The binder covered a surface made mostly of loops on alkylmercury lyase from Actinomycetes. The patch was largely hydrophobic, with a phenylalanine and neighboring cysteines among leucine, valine and proline side chains, but it also included an aspartate and, on a helix, an arginine. All structures and binding effects described here were predicted by computer, and none was measured at the bench.

Target sequence: MKPAPVTIELLYVPDCPLVDRVRTTLRKCLSHMDIPVDLLEHEGDYPSPTLVIDGLDVTTGQPPTSQVCCRFDLPTADQITAALTTRQH

Starting minibinder, 66 residues: QNFSDAELEGVAKFHIKHIKKYNLVGLSEDEIVEYYRDALAPLDKKSRRKFIRFLKREFRKLKAAQ

Predicted complex (target, then binder):
Amino acid sequence: MKPAPVTIELLYVPDCPLVDRVRTTLRKCLSHMDIPVDLLEHEGDYPSPTLVIDGLDVTTGQPPTSQVCCRFDLPTADQITAALTTRQH
Amino acid sequence: QNFSDAELEGVAKFHIKHIKKYNLVGLSEDEIVEYYRDALAPLDKKSRRKFIRFLKREFRKLKAAQ
């Protein structure tokens, strides 16, 4: 039985100065893994940038908040890899 | 974390541009810096000083545009 794709969501405000950093980190992590992924990007009123895997903010381990802000606590490569690895079926 | 000057400046501009959402217009420069203290925890000392410099500059621009 093949695993279902992992849903990854990237949330950010218009003109977010840090979202490309998260995109780059995510792409690097995925390039080392052979897993199916559904990547969705949402530009809008979000805590920005926020990377969500399996419904949880990768940086906090909690569901994403609705507070609009620009944040420096970006997901690390280790956090992304751990979140993707934990999601195994 | 190690952020570029452009990234630090952009984040500072975003926060000051949206200051009404955070109800911070009436604060002094020192109070604004204290308000952001915990949010700056991921930054190293050099990056934190640069960000505070950008933040104060943008705050002064906001107040001058009265």
């Amino acid at each position: 039985m093949k695993p279902a794709p992992v849903t990854i969501e990237l949330l950010y405000v218009p003109d977010c100065p840090l979202v490309d950093r998260v995109r780059t980190t995510l792409r690097k992590c995925l390039s080392h893994m052979d897993i199916p992924v559904d990547l969705l990007e949402h530009e809008g009123d979000y805590p920005s940038p926020t990377l969500v895997i399996d419904g949880l903010d990768v940086t906090t381990g909690q569901p994403p908040t609705s507070q609009v802000c620009c944040r420096f606590d970006l997901p690390t490569a280790d956090q992304i890899t751990a979140a993707l690895t934990t999601r195994q079926h | 974390q190690n952020f570029s000057d452009a990234e630090l400046e952009g984040v500072a501009k975003f926060h000051i541009k949206h200051i009404k959402k955070y109800n911070l217009v009436g604060l002094s420069e020192d109070e604004i810096v204290e308000y952001y203290r915990d949010a700056l925890a991921p930054l190293d000392k050099k990056s934190r000083r640069k960000f505070i410099r950008f933040l104060k500059r943008e705050f002064r621009k906001l107040k001058a545009a009265q």

In the starting model, the binder's Phe3, Leu8, Val11, Leu40, Pro42, Leu43 and Phe51 gathered around target Phe72. The binder's first helix also ran past target Pro17, Leu18, Cys69 and Cys70, and its Glu7 formed a salt bridge with target Arg21. Each variant was made from the best design so far and compared with it.

## Variant 1: Position 7

Glu7→Arg, in the binder's first helix, gave a large predicted loss of binding. The glutamate had rested against target Leu18 while pairing with target Arg21. With arginine in its place, the binder could not be placed reliably on the target. Exchanging an attractive charge pair for two positive side chains was the likely cause, and Glu7 was kept.

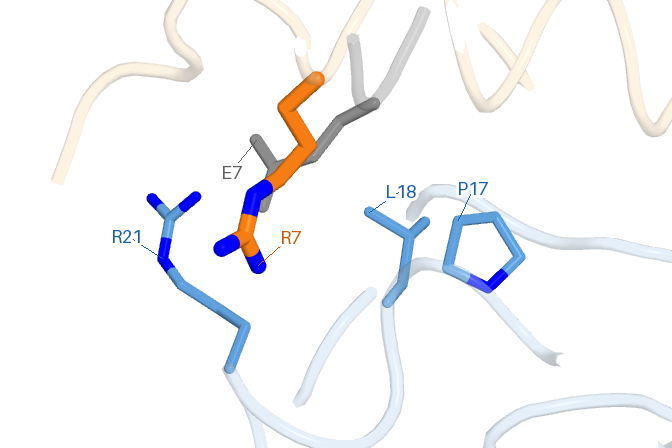
Binder Glu7→Arg near target Pro17, Leu18 and Arg21, with the old side chain in gray, the new one in orange and the target's residues in blue. Only one of the repeated predictions is pictured each time, with dashes for its possible hydrogen bonds; the text follows the consensus of the predictions, so the two can differ.

## Variant 2: Positions 11, 21 and 39

Val11→Leu and Lys21→Arg in the first helix, with Ala39→Val in the second, left predicted binding about the same. Binder Arg21 reached target Val13 and Val68 and hydrogen-bonded to the backbone of target Pro14, while Val39 lay against target Cys70 and Phe72. However, Leu11 lacked the valine's contact with target Cys70, and among other shifts binder Leu8 drew away from target Phe72. Gains and losses may have canceled. None of the edits was retained.

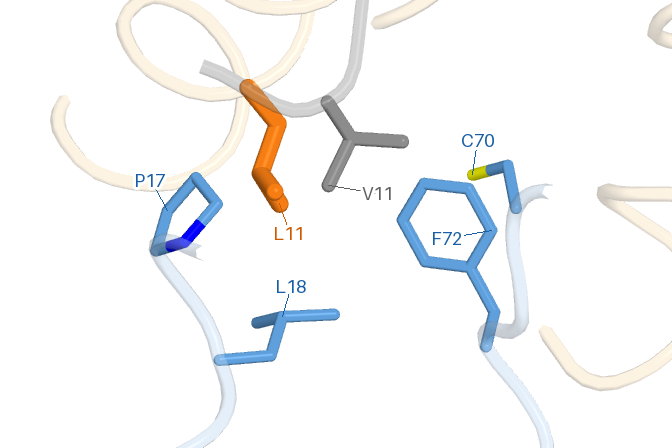
Binder Val11→Leu beside target Pro17, Leu18, Cys70 and Phe72.

## Variant 3: Position 39

On its own, Ala39→Val was predicted to improve binding greatly. The alanine had only grazed target Phe72, whereas valine packed against it, although binder Leu40 gave up its own contact there. The branched side chain probably filled space beside the ring that a methyl group could not. The result also suggested that the other edits in variant 2 had offset this benefit. This variant became the best design so far.

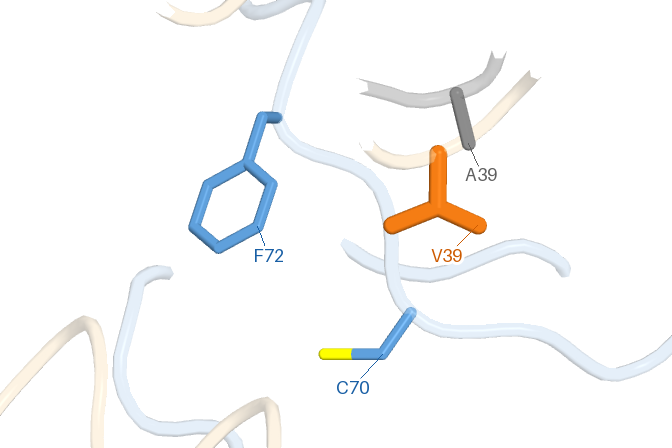
Binder Ala39→Val with target Cys70 and Phe72.

## Variant 4: Position 7

A large predicted loss followed Glu7→Tyr. Glutamate had both packed against target Leu18 and Arg21 and complemented the arginine's charge. Tyrosine, bulky and neutral, could not form that salt bridge, which may explain why no dependable bound arrangement emerged. The edit was dropped.

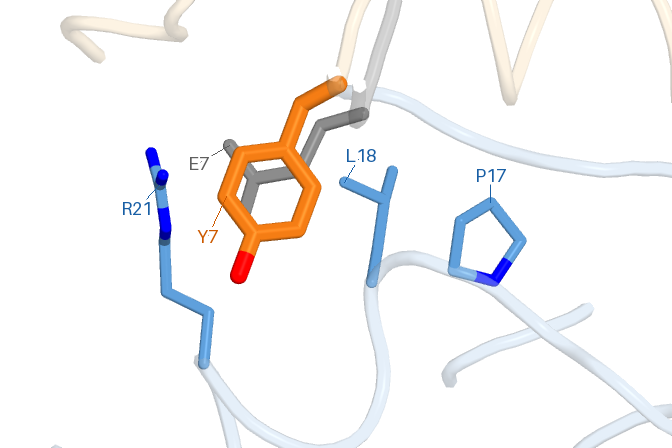
Binder Glu7→Tyr near target Pro17, Leu18 and Arg21.

## Variant 5: Positions 2, 7 and 39

Together, Asn2→His in the opening loop, Glu7→Asp and Val39→Leu were predicted to impair binding. His2 preserved a backbone hydrogen bond to target Arg21, Asp7 preserved the salt bridge, and Leu39 touched target Arg71 as well as Phe72. The shorter aspartate no longer packed against target Arg21, but contacts were also gained elsewhere, so the interface offered no clear explanation. The combination was set aside.

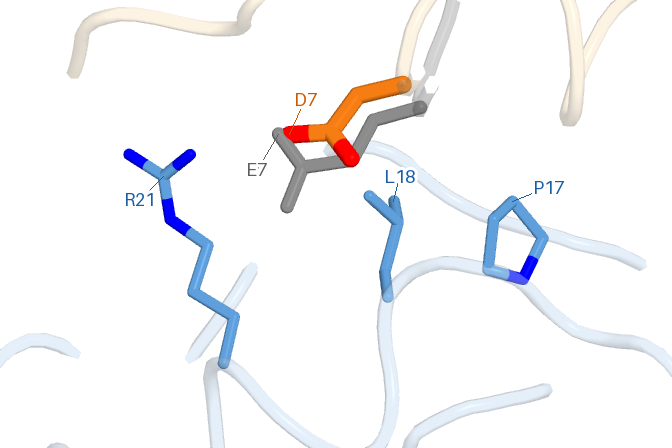
Binder Glu7→Asp alongside target Pro17, Leu18 and Arg21.

## Variant 6: Positions 8, 10 and 14

Leu8→Ile, Gly10→Val and Phe14→Ile, all in the first helix, produced a predicted loss. Val10 gained packing against target Pro17, but Ile8 scarcely reached target Phe72, and Ile14 lost target Cys69 while keeping Val13 and Cys70. All the new residues branch at the beta carbon, a shape that helices tend to disfavor. Poorer packing or a less stable helix could have been responsible, and the edits were discarded.

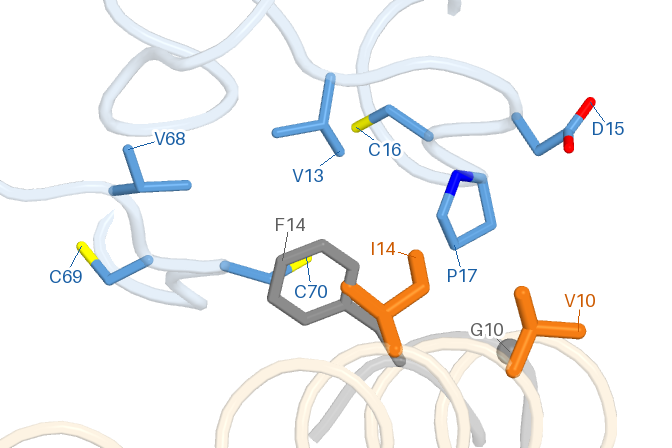
Binder Phe14→Ile and Gly10→Val among target residues including Val13, Pro17, Cys69 and Cys70.

## Variant 7: Position 43

Leu43→Ala, in the loop after the second helix, was predicted to impair binding severely. Leucine had pressed against target Phe72, while alanine made no lasting contact with the target. Binder Leu40 returned to the ring but apparently could not compensate for the missing hydrophobic bulk. Leu43 stayed.

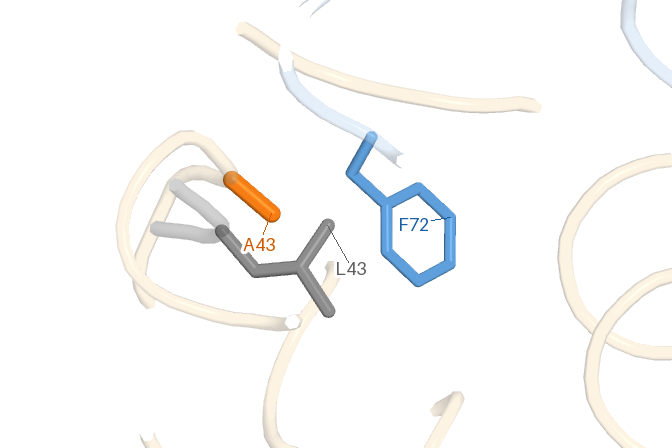
Binder Leu43→Ala next to target Phe72.

## Variant 8: Positions 1, 3 and 51

Combining Gln1→Arg and Phe3→Asp in the opening loop with Phe51→Leu in the third helix brought a large predicted loss. Gln1 had hardly engaged the target, but Phe3 had spanned target Leu18, Arg21, Phe72 and Leu74, and Phe51 had met Phe72. The variant had no trustworthy placement. Putting a carboxylate into the mostly nonpolar site of Phe3 was a plausible cause, although that edit was never tested alone. The best design so far was unchanged.

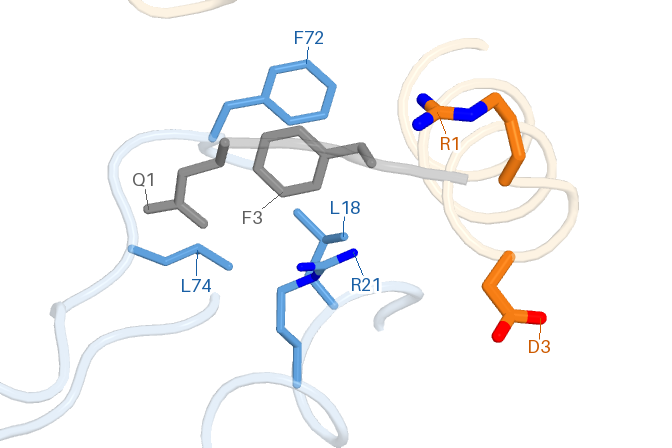
Binder Phe3→Asp and Gln1→Arg, overlaid on the earlier design's pose, with target Leu18, Arg21, Phe72 and Leu74.

## Variant 9: Position 51

Phe51→His made no appreciable difference to predicted binding. Histidine lay against target Phe72 as phenylalanine had, suggesting that a smaller, more polar ring could serve here. Phe51 remained in the design.

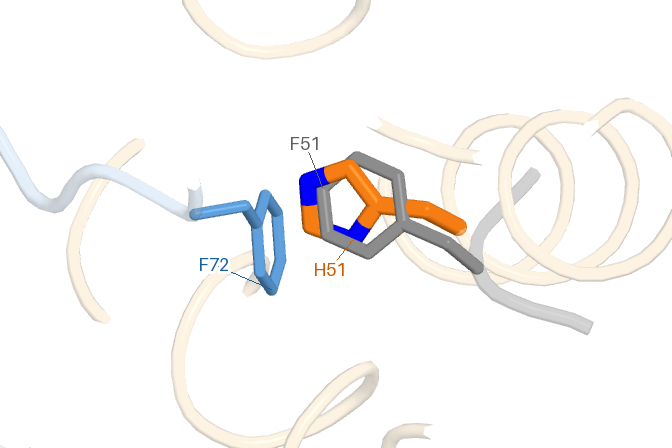
Binder Phe51→His beside target Phe72.

## Variant 10: Position 7

With Glu7→Lys, the result was a predicted loss. Lysine contacted target Pro17 and Leu18 and hydrogen-bonded to the Pro17 backbone, but the salt bridge to target Arg21 was gone. The new bond may explain why this loss was milder than those with arginine or tyrosine. Glutamate was again retained.

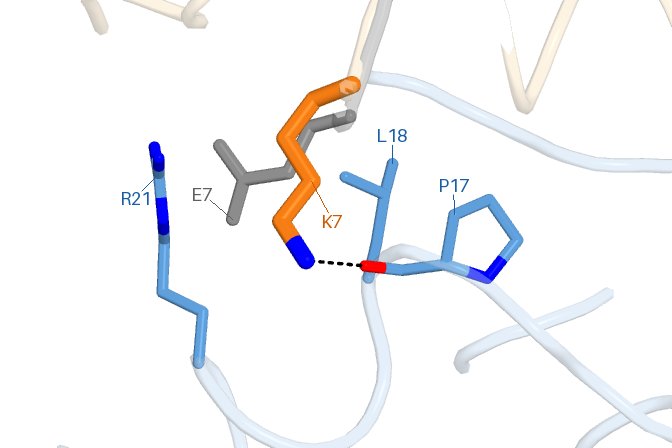
Binder Glu7→Lys with target Pro17, Leu18 and Arg21.

## Variant 11: Positions 7, 42 and 43

Glu7→Tyr, joined by the loop edits Pro42→Arg and Leu43→Thr, was predicted to impair binding greatly. The original residues had supplied the salt bridge to target Arg21 and packing against target Phe72 and Asp73, and without them the binder's position was uncertain. Since Glu7→Tyr alone had already caused a large predicted loss, little could be concluded about the loop edits. None was carried forward.

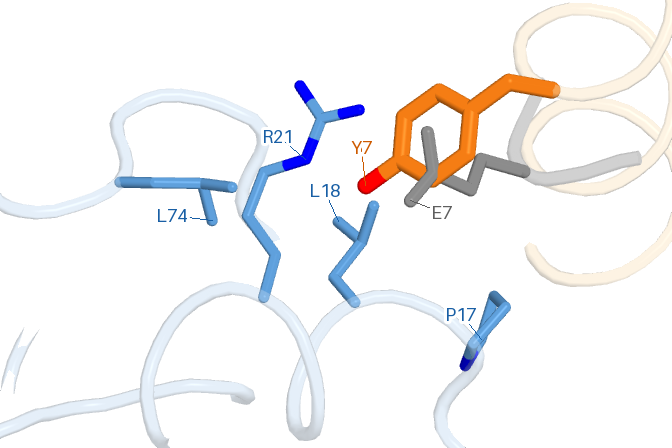
Binder Glu7→Tyr near target Pro17, Leu18, Arg21 and Leu74.

## Variant 12: Position 8

Leu8→Ala led to a large predicted loss. Leucine had extended from the first helix to target Phe72, and the alanine variant yielded no convincing complex. Because alanine suits helices well, lost side-chain packing was a likelier cause than a disrupted helix. Leu8 was kept.

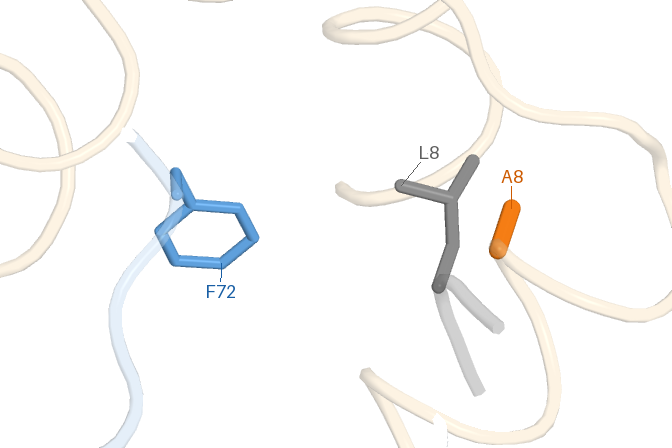
Binder Leu8→Ala with target Phe72.

## Variant 13: Position 42

The loop edit Pro42→Gln was predicted to impair binding. Glutamine maintained proline's packing against target Phe72 and Asp73 and added hydrogen bonds to their backbone, so the contacts alone did not explain the result. Proline restricts its own backbone and may have held the loop in a useful shape. The edit was not adopted.

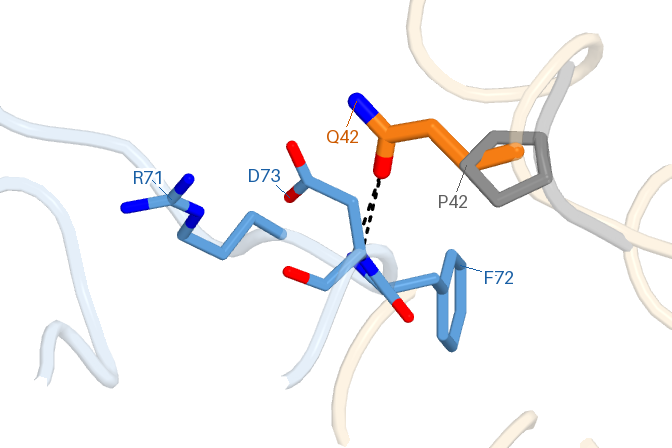
Binder Pro42→Gln alongside target Arg71, Phe72 and Asp73.

## Variant 14: Position 18

His18→Gln, farther along the first helix, gave a predicted gain. Histidine had made no persistent contact with the target, and glutamine only brushed target Val68, too little to account clearly for the effect. Gln18 joined Val39 in the best design so far.

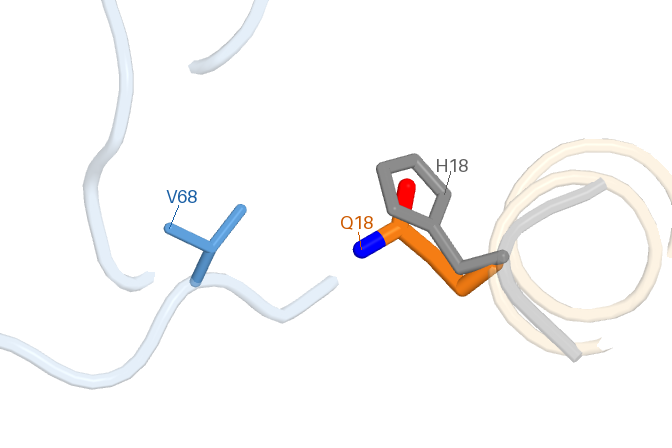
Binder His18→Gln near target Val68.

## Variant 15: Position 42

For Pro42→Val, the outcome was a predicted loss. Valine still met target Phe72 but no longer reached target Asp73. As both a polar and a nonpolar replacement had fallen short, proline's shape or rigidity seemed to matter. Pro42 stayed.

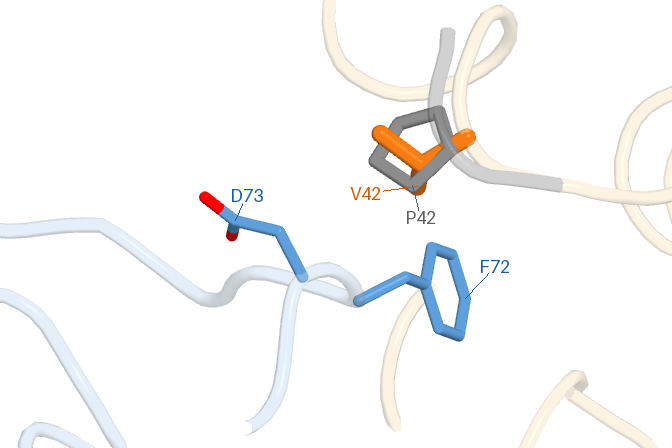
Binder Pro42→Val beside target Phe72 and Asp73.

## Variant 16: Positions 10, 22 and 36

Gly10→Leu and Tyr22→Lys in the first helix, with Tyr36→Asn in the second, were predicted to improve binding. Leucine packed against target Pro17, which glycine had only skimmed, while binder positions 22 and 36 had no consistent target contact before or after. Added nonpolar contact and leucine's stronger helix preference offered a plausible explanation, but no edit was isolated. All three were carried forward.

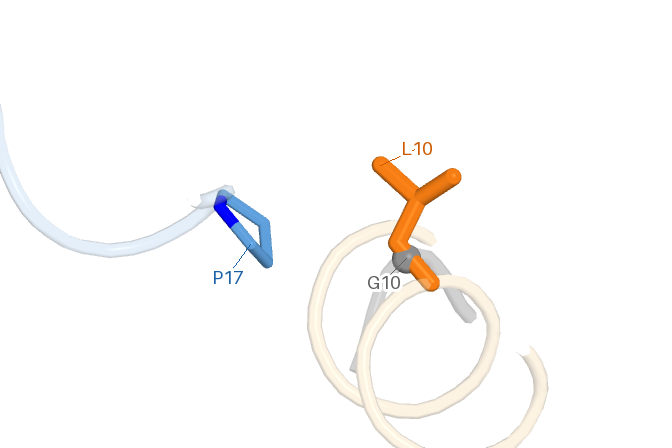
Binder Gly10→Leu next to target Pro17.

## The final design and the target's preferences

Variant 16 was the best design overall, with a large predicted gain in binding over the start and a confidently modeled interface. It carried Gly10→Leu, His18→Gln, Tyr22→Lys, Tyr36→Asn and Ala39→Val.

Final sequence: QNFSDAELELVAKFHIKQIKKKNLVGLSEDEIVEYNRDVLAPLDKKSRRKFIRFLKREFRKLKAAQ

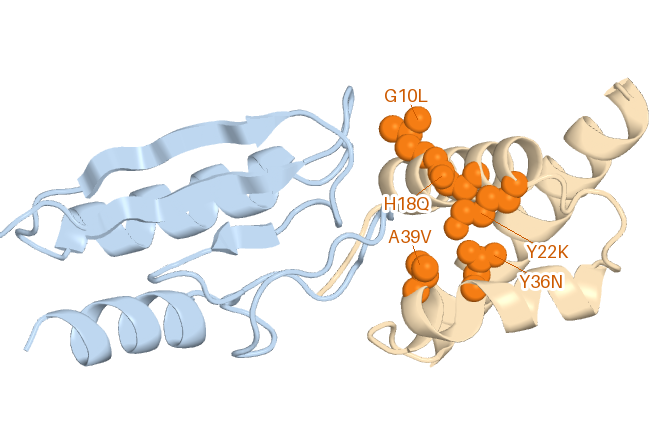
The final complex, with the target in pale blue, the binder in pale orange and side chains that differ from the start as orange spheres.

The predictions favored a close hydrophobic enclosure of target Phe72, formed by binder Phe3, Leu8, Val11, Val39, Pro42 and Leu43, with either phenylalanine or histidine at position 51. They also favored glutamate at binder position 7, opposite target Arg21. Along the first helix, the best design kept Phe14 and His15 against target Cys69 and Cys70 and placed Leu10 against target Pro17, although none of these was tested alone. Glutamine was preferred to histidine at binder position 18, for reasons that remained unclear.

The predictions argued against trimming binder Leu8 or Leu43 to alanine, replacing Pro42, or putting a positive or aromatic side chain at position 7. Less directly, they argued against a charge at position 3. Extra contacts did not always bring a predicted gain, and the favored designs all preserved both the pocket around target Phe72 and the salt bridge to target Arg21.